# A nanobody against a cupredoxin loop: design review

A phenylalanine on a loop, with prolines and glutamates close by, was the most distinctive residue of this site. The target was a cupredoxin domain-containing protein from Pseudomonadota, and the binder was a 120-residue nanobody. All structures and outcomes here were computed, so they are plausible predictions that no measurement has verified.

Target sequence: MRRLSIALLFALPFGTATAETVEVRIEKYKFVPEEIKIKAGDTVVWKSYEKRGYHTVWFKERGLPESEPMFPDESWQMKFETQGEHPYVCGPHPEMTGRVIVE

Starting binder: ELQLVESGGGLVQAGGSLTVSCAASGRTFDIVYMGWSRQAPGKERELVAGIFWDGRTMYADTVKGRFTISRDNAKNTLYLQMNSLKPEDTAMYYCAAKLRLPSGEIEKYWGQGTQVTVSG

Backbone model:
């Protein structure tokens, strides 16, 4: 008598929650993607792919200082510790908006 | 190639004024941006004020209306006039410059800093 025991073992990977770095591209006067979801402890890097001009990242609603300007091929980064929504704009181009959601 | 030397820091009473300067020497052509950043003990470096090649300026909200950035092109010197100083303005103040290379790449230079201490 053979017992066919179907053990449905879904081997979920036991991954460690490691801090990650995620890129937001700046191109054609847009933050790409406009909205990004990350975990607390992750770092976001904004990198300019423009051919001329400059951009900044400014979390005005958070009362944080505007970033230094990013000229073409420059980048700026920020580590996020606080959960919630973090809307931002480009200082010289306030119609350029973005949002970091920290879960 | 580009050297930045800050000066003018010191001890000042709250409500007082102080001017810090940044002398640029060496390769000073093709500077597209100069700025002041500051770092207080236990805090990250933050932008204070910036000035672009065309004279446009930018300021941190915490200093807007109290601080004025300016540049003397004949002397290749950047200034930060600081008025109505508060103890919270106590920090090491760093000059930075960004140059455009012939390749189109941007190169960033820092000075060594000048200490501003606001007492009272």
């Amino acid at each position: 008598m053979r017992r066919l025991s179907i053990a449905l073992l879904f081997a979920l990977p036991f991954g460690t929650a490691t801090a990650e770095t995620v890129e937001v591209r700046i191109e054609k006067y847009k933050f790409v993607p406009e909205e990004i979801k990350i975990k607390a402890g992750d770092t976001v890097v904004w990198k300019s792919y423009e051919k001329r001009g400059y951009h900044t990242v400014w979390f005005k609603e958070r009362g944080l200082p505007e970033s230094e300007p990013m000229f073409p091929d420059e980048s700026w980064q920020m580590k996020f510790e606080t959960q919630g929504e973090h809307p931002y704009v480009c200082g010289p181009h306030p119609e350029m908006t973005g949002r970091v959601i920290v879960e | 190639e580009l050297q930045l030397v800050e000066s003018g820091g010191g001890l000042v009473q709250a409500g007082g004024s102080l001017t810090v300067s940044c002398a640029a020497s060496g390769r000073t052509f093709d500077i597209v941006y100069m700025g002041w950043s500051r770092q207080a003990p236990g805090k990250e470096r933050e932008l204070v004020a910036g000035i672009f090649w065309d004279g446009r300026t930018m300021y941190a909200d915490t200093v807007k209306g109290r601080f004025t950035i300016s540049r003397d092109n004949a002397k290749n010197t950047l200034y930060l006039q600081m008025n109505s100083l508060k103890p919270e303005d106590t920090a090491m103040y760093y000059c930075a410059a960004k140059l455009r290379l012939p390749s189109g790449e941007i190169e960033k230079y820092w000075g060594q800093g000048t200490q501003v201490t606001v007492s009272g």

Numbering ran sequentially along each chain, with no antibody scheme. At the start, target Phe71 was surrounded by binder Val32 and Tyr33 from CDR1, Phe52 and Trp53 from CDR2, and Lys98 and Ile106 from CDR3. CDR2 also reached target Tyr54, while the CDR3 lysines 98 and 108 paired with target Glu74 and Glu68, respectively. Each mutant was made by editing the best binder so far, called the reference, and was compared with it.

## CDR2 beside target Tyr54

Changing arginine 56 to asparagine likely made the binder tighter than the starting reference. The CDR2 arginine had hydrogen bonded to target Tyr54, whereas the shorter, neutral asparagine made no lasting contact with the target. The contacts did not explain the gain. This mutant became the reference.

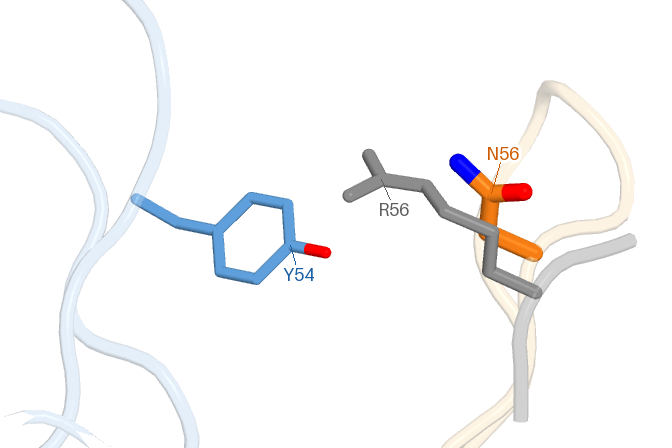
Arginine 56 to asparagine beside target Tyr54, with the old side chain in gray, the new one in orange and the target in blue. In every panel, a dashed line is a polar contact in that particular model; some don't hold up in repeat predictions, and the text doesn't count them.

The mutant combining phenylalanine 52 to tyrosine with isoleucine 106 to histidine was probably far looser than the reference. Binder Phe52 had rested on target Tyr54, Pro69 and Phe71, and Ile106 on target Phe71 and Glu74. The mutant could not be placed reliably on the target. Both edits brought polar groups to a largely nonpolar contact, a possible cause, but their effects could not be separated.

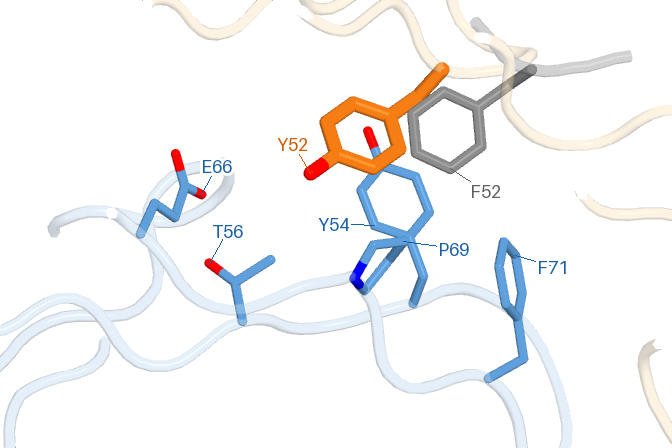
Phenylalanine 52 to tyrosine, with target Tyr54, Pro69 and Phe71.

## Around target Pro69 and Phe71

Carrying valine 32 to threonine and tyrosine 33 to phenylalanine, the binder was probably much weaker than the reference. Both CDR1 residues had lain against target Phe71, with Tyr33 also covering target Pro69. No dependable bound arrangement emerged. Threonine resembles valine in shape but replaces a methyl with a hydroxyl, which may have been costly to bury against a phenyl ring, although that edit was never tested alone.

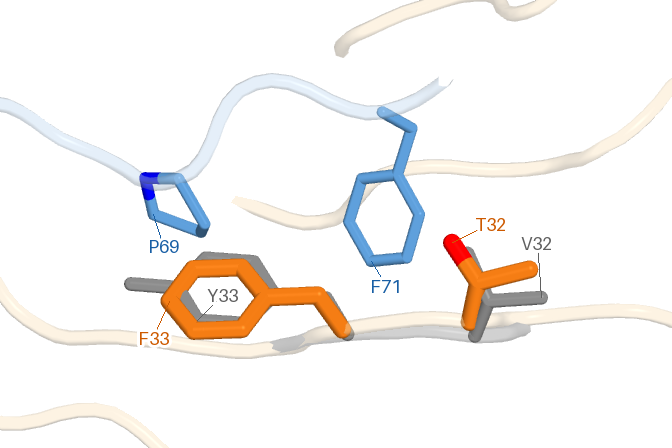
Valine 32 to threonine and tyrosine 33 to phenylalanine, overlaid on the reference pose beside target Pro69 and Phe71.

With methionine 58 to phenylalanine and isoleucine 106 to threonine, predicted affinity fell sharply. Binder Met58, in CDR2, had touched target Glu66 and Pro69, while Ile106 had met target Phe71 and Glu74. The mutant's position was too uncertain to read new contacts. A rigid ring may have fitted poorly where flexible methionine lay, or the small, polar threonine may have left the target's phenylalanine less covered.

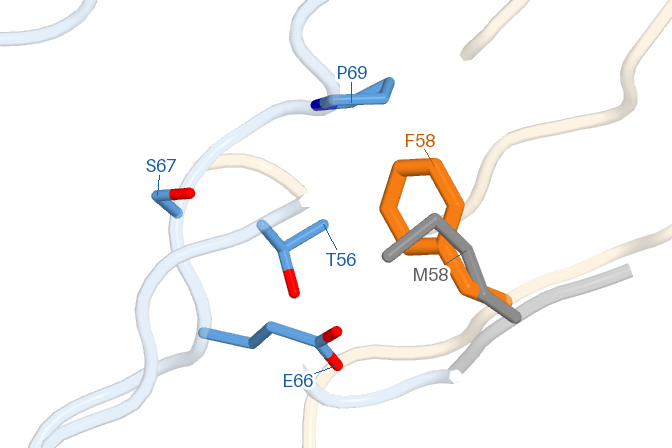
Methionine 58 to phenylalanine, with target Glu66, Ser67 and Pro69.

Predicted binding for methionine 58 to lysine together with lysine 108 to alanine was far worse than that of the reference. The first edit put a charge where methionine had lain against target Glu66 and Pro69, and the second removed the side chain that formed a salt bridge with target Glu68. Either could have been responsible, and there was no trustworthy complex to inspect.

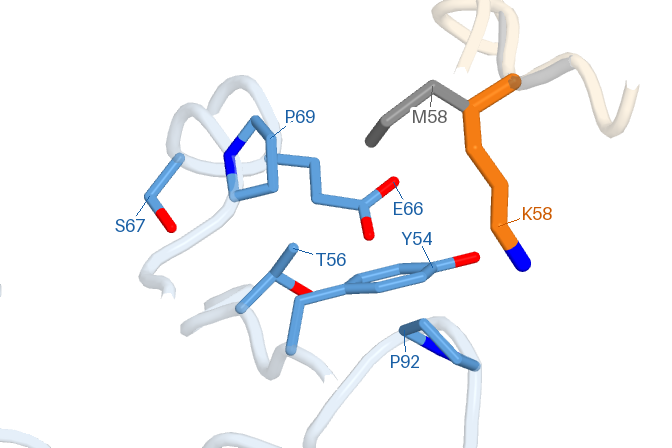
Methionine 58 to lysine, overlaid on the reference pose near target Glu66, Ser67 and Pro69.

Changing tyrosine 33 to phenylalanine and isoleucine 106 to valine likely left the binder neither tighter nor looser. Binder Phe33 still covered target Pro69 and Phe71, and Val106 still met target Phe71 and Glu74. These small trims kept an aromatic ring and a branched hydrocarbon in place, which apparently sufficed here. Neither edit was carried forward.

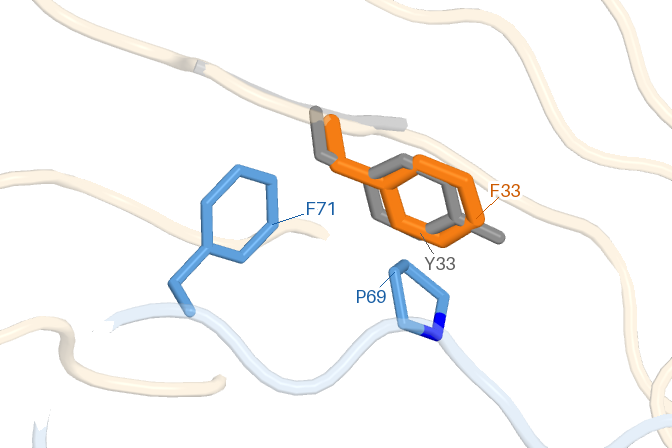
Tyrosine 33 to phenylalanine, with target Pro69 and Phe71.

The mutant pairing tyrosine 33 to valine with lysine 98 to arginine was probably much looser than the reference. Binder Lys98 had lain along target Phe71, formed a salt bridge with Glu74 and donated a hydrogen bond to the backbone of Pro69. The mutant had no well-defined placement. Losing the broad ring at binder position 33, crowding the lysine's site with a bulkier charged group, or both may have disrupted the fit.

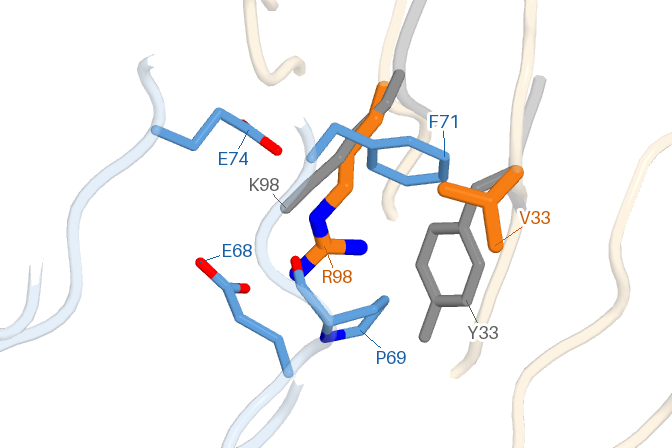
Tyrosine 33 to valine and lysine 98 to arginine, overlaid on the reference pose with target Glu68, Pro69, Phe71 and Glu74.

Carrying phenylalanine 52 to valine, the binder was probably stronger than the reference. The ring had spanned target Tyr54, Pro69 and Phe71, while valine touched only Tyr54. However, binder Asp54 now packed against that tyrosine, and both Asp54 and Asn56 hydrogen bonded to it. The framework lost contacts from Glu46 to target Pro65 and from Asp61 to target Trp58. The smaller side chain may have let CDR2 settle closer to the tyrosine. Val52 joined Asn56 in the reference.

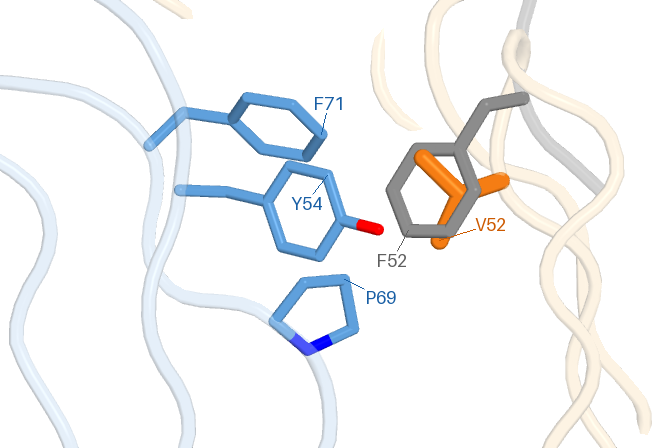
Phenylalanine 52 to valine, with target Tyr54, Pro69 and Phe71.

## CDR3 between target Glu68 and Glu74

When the sole edit was lysine 98 to arginine, predicted affinity fell. In this reference the lysine formed salt bridges with both target Glu68 and Glu74, alongside its hydrogen bond to the Pro69 backbone. Arginine kept those bonds but no longer packed against Glu68, and binder Lys108 lost its salt bridge to that glutamate. The broader guanidinium group may have disturbed how the two binder residues shared it.

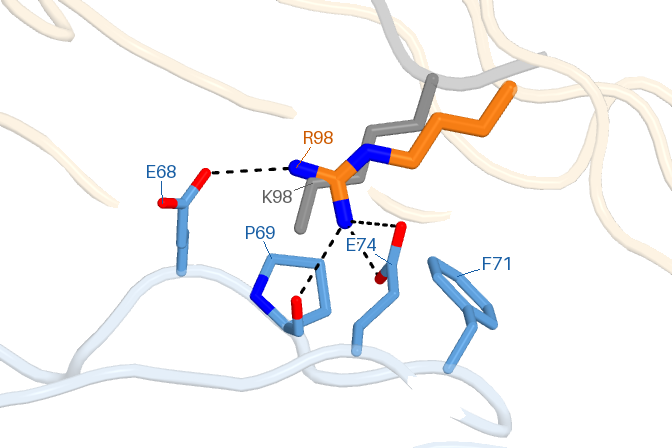
Lysine 98 to arginine, with target Glu68, Pro69, Phe71 and Glu74.

Modelled binding for lysine 98 to glutamate was far worse than that of the reference. No reliable complex was found. The edit put a negative charge where a positive one had linked target Glu68 and Glu74, and it removed the donor to the Pro69 backbone, so repulsion and lost bonding were the likely causes.

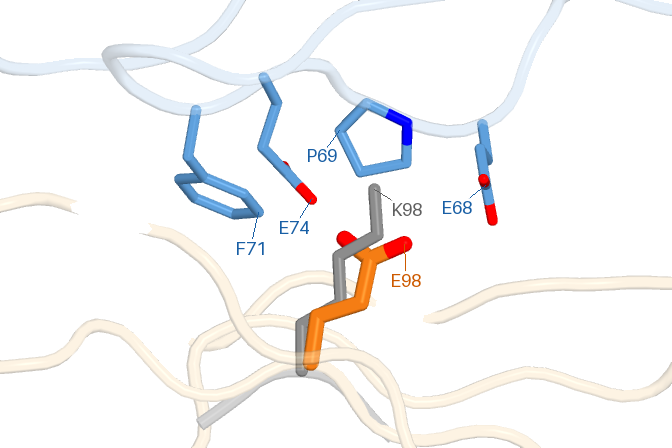
Lysine 98 to glutamate, overlaid on the reference pose with target Glu68, Pro69, Phe71 and Glu74.

## The CDR2 edge and the central loop

Changing aspartate 54 to methionine likely made the binder looser than the reference. The aspartate had packed against target Tyr54 and hydrogen bonded to it, but methionine found no steady partner. Binder Asn56 also lost its bond to the tyrosine, while Val52 gained contact with target Pro69. This suggested that a short hydrogen-bond acceptor suited the spot better than a long nonpolar chain.

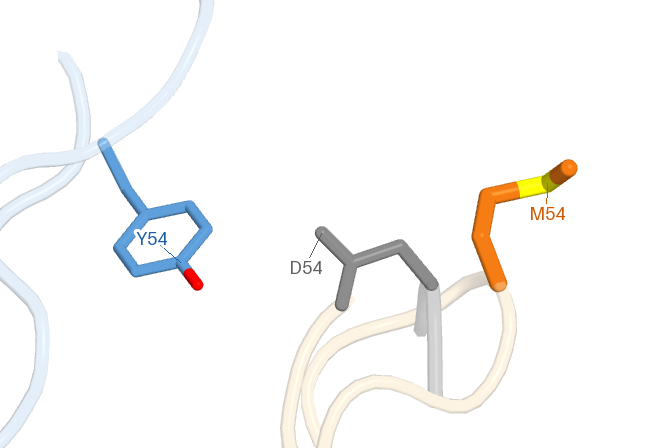
Binder aspartate 54 to methionine, beside target Tyr54.

The mutant with tyrosine 33 to arginine and asparagine 56 to proline was probably far looser than the reference. Its position on the target remained unresolved. Arginine replaced the ring over target Pro69 and Phe71 with a flexible, charged chain. Proline removed the side chain bonded to target Tyr54 and would also have constrained the CDR2 backbone. Either edit could have accounted for the loss.

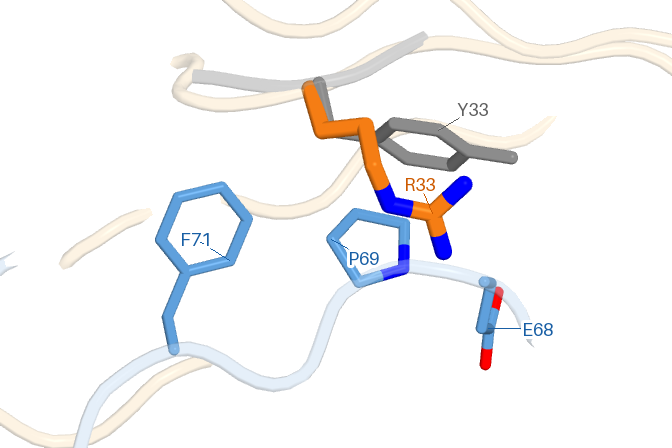
Tyrosine 33 to arginine, overlaid on the reference pose with target Glu68, Pro69 and Phe71.

Carrying lysine 98 to proline, the binder was probably much weaker than the reference. Proline made no persistent target contact, giving up the salt bridges and the backbone hydrogen bond. Binder Tyr33 and Ile106 also came off target Phe71, and Asp54 stopped packing against target Tyr54. New contacts, from Tyr33 and Leu47 to target Glu68 and from Trp53 to target Phe71, did not compensate. Position 98 therefore seemed to influence how the surrounding interface was seated.

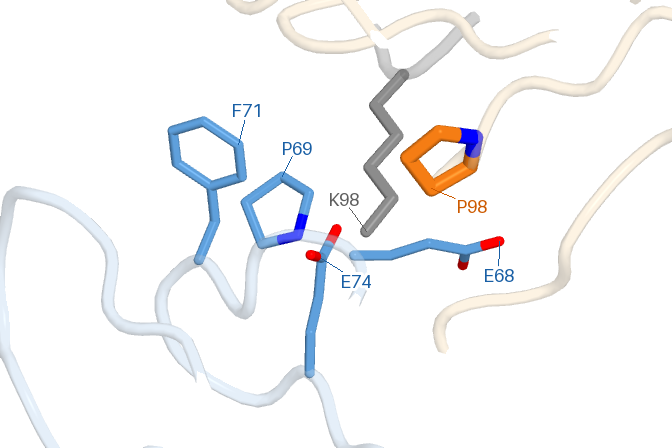
Lysine 98 to proline, with target Glu68, Pro69, Phe71 and Glu74.

With asparagine 56 to tryptophan and lysine 98 to methionine, predicted affinity held steady. Methionine lost the lysine's polar bonds but lay against target Glu68, Pro69 and Phe71. Tryptophan exchanged the bond to target Tyr54 for one to Glu66 and packed against Glu66, Gly91 and Pro92. Elsewhere, binder Val52 reached target Pro69, Asp61 reached target Gly63, and Tyr33 left target Phe71. Gains at position 56 may have offset losses at 98, but neither edit was isolated, and neither was kept.

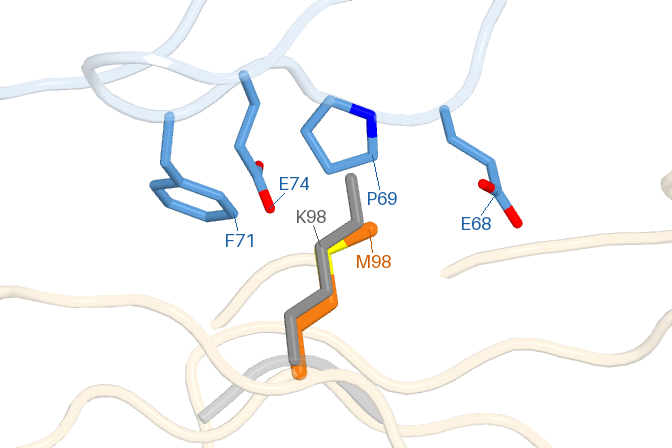
Lysine 98 to methionine, with target Glu68, Pro69, Phe71 and Glu74.

Computed binding for tyrosine 33 to phenylalanine plus lysine 98 to arginine was far worse than that of the reference. Binder Phe33 retained the ring's contacts, Arg98 kept the salt bridges and backbone bond, and Leu47 gained contact with target Glu68. However, Arg98 packed only against target Phe71, and Lys108 again lost its salt bridge. The drop exceeded that for arginine alone, suggesting that the tyrosine hydroxyl mattered in this setting, though the contacts did not show why.

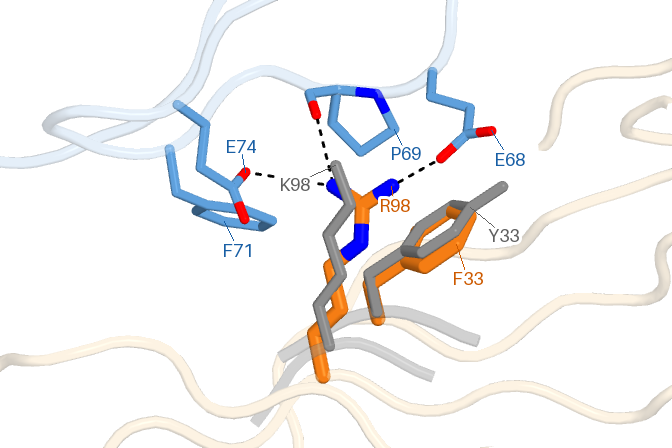
Tyrosine 33 to phenylalanine and lysine 98 to arginine, with target Glu68, Pro69, Phe71 and Glu74.

## Target Glu66 and the CDR1 ring

Changing asparagine 56 to arginine and glutamate 107 to lysine likely made the binder tighter than the reference. Like the asparagine, the original Arg56 had bonded to target Tyr54. The restored arginine instead formed a salt bridge with target Glu66 and rested on Gly91 and Pro92, perhaps because Val52 had reseated CDR2. Binder Leu47 gained contact with target Glu68, and Trp53 with target Phe71. Position 107 in CDR3 had no stable contact before or after, although its charge reversal may have suited this acidic site. The credit could not be divided, and both edits entered the reference.

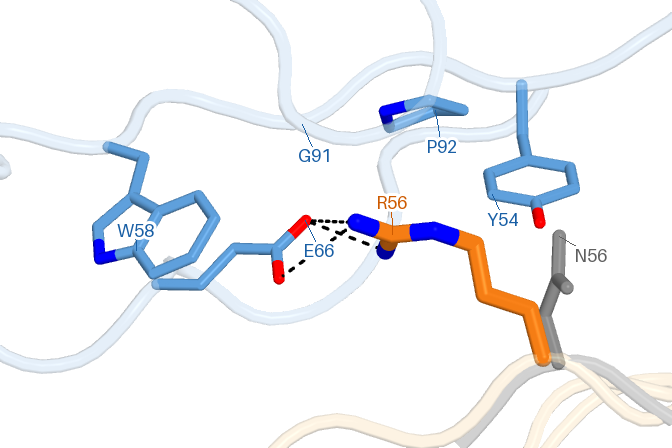
Asparagine 56 to arginine, with target Tyr54, Glu66, Gly91 and Pro92.

The mutant with tyrosine 33 to phenylalanine alone was probably indistinguishable from the reference. The ring stayed on target Pro69 and Phe71 and also touched Glu68. In this background the ring appeared to do the work without the hydroxyl. The reference kept its tyrosine.

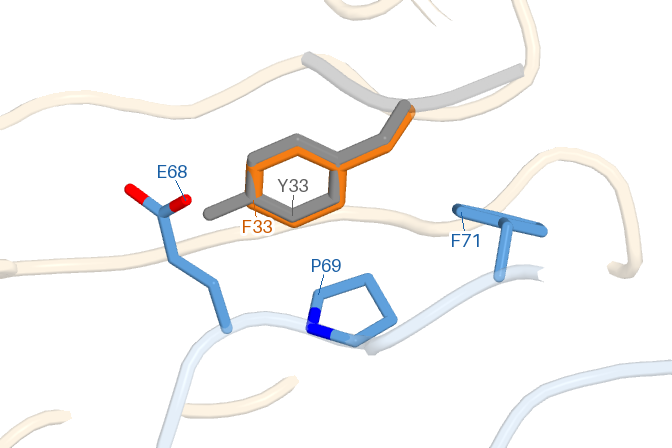
Tyrosine 33 to phenylalanine, with target Glu68, Pro69 and Phe71.

Carrying tyrosine 33 to phenylalanine and arginine 56 to threonine, the binder was probably much weaker than the reference. Binder Phe33 held its contacts, but threonine lost target Glu66, Gly91 and Pro92 and only grazed Tyr54. Binder Asp54 came away from that tyrosine and Trp53 from target Phe71, while Lys98 added packing against target Glu68. Since the phenylalanine edit alone had been neutral, threonine was the likely cause, by itself or in combination, perhaps being too short to hold CDR2 in place.

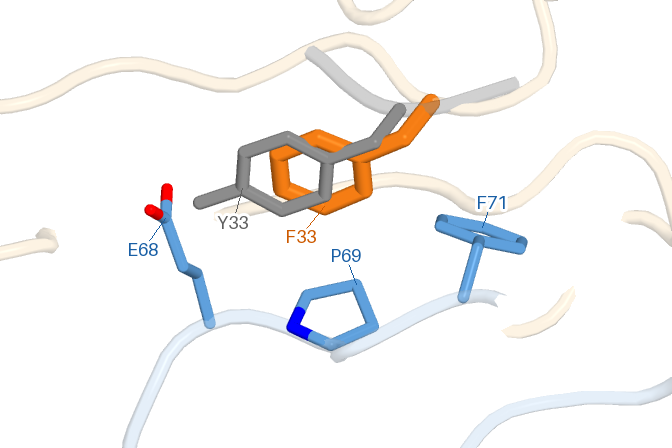
Tyrosine 33 to phenylalanine, shown beside target Glu68, Pro69 and Phe71.

## The whole interface

The best design overall carried phenylalanine 52 to valine and glutamate 107 to lysine, with position 56 back at its original arginine. It was predicted to bind far better than the start, and its interface was modelled with confidence.

Final binder: ELQLVESGGGLVQAGGSLTVSCAASGRTFDIVYMGWSRQAPGKERELVAGIVWDGRTMYADTVKGRFTISRDNAKNTLYLQMNSLKPEDTAMYYCAAKLRLPSGEIKKYWGQGTQVTVSG

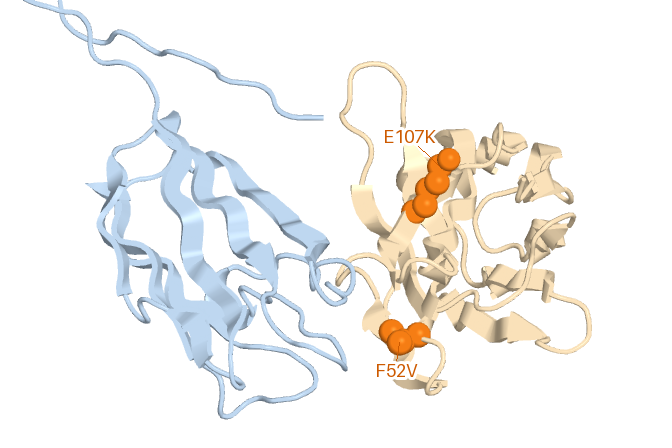
The final complex, with the target in pale blue, the binder in pale orange and the side chains that differ from the start as orange spheres.

The predictions favored a nonpolar cover over target Pro69 and Phe71, supplied by binder Val32, Tyr33, Val52, Trp53, Met58 and Ile106. Position 33 did best with an aromatic ring, and tyrosine was the safer choice across backgrounds. Position 52 did better with small valine than with phenylalanine, and valine appeared tolerable at 106.

Around that cover, they favored positive side chains facing the target's glutamates: Lys98 between Glu68 and Glu74, Lys108 beside Glu68 and, with Val52 and Lys107 present, Arg56 reaching Glu66. Target Tyr54 was best served by a short hydrogen-bonding partner, binder Asp54.

The clearest things to avoid were glutamate or proline at binder position 98 and, less severely, arginine there or methionine at 54. On the weaker evidence of paired edits, the predictions also disfavored polar residues at 32 or 106, tyrosine at 52, nonaromatic residues at 33, threonine or proline at 56, phenylalanine or lysine at 58, and the loss of Lys108.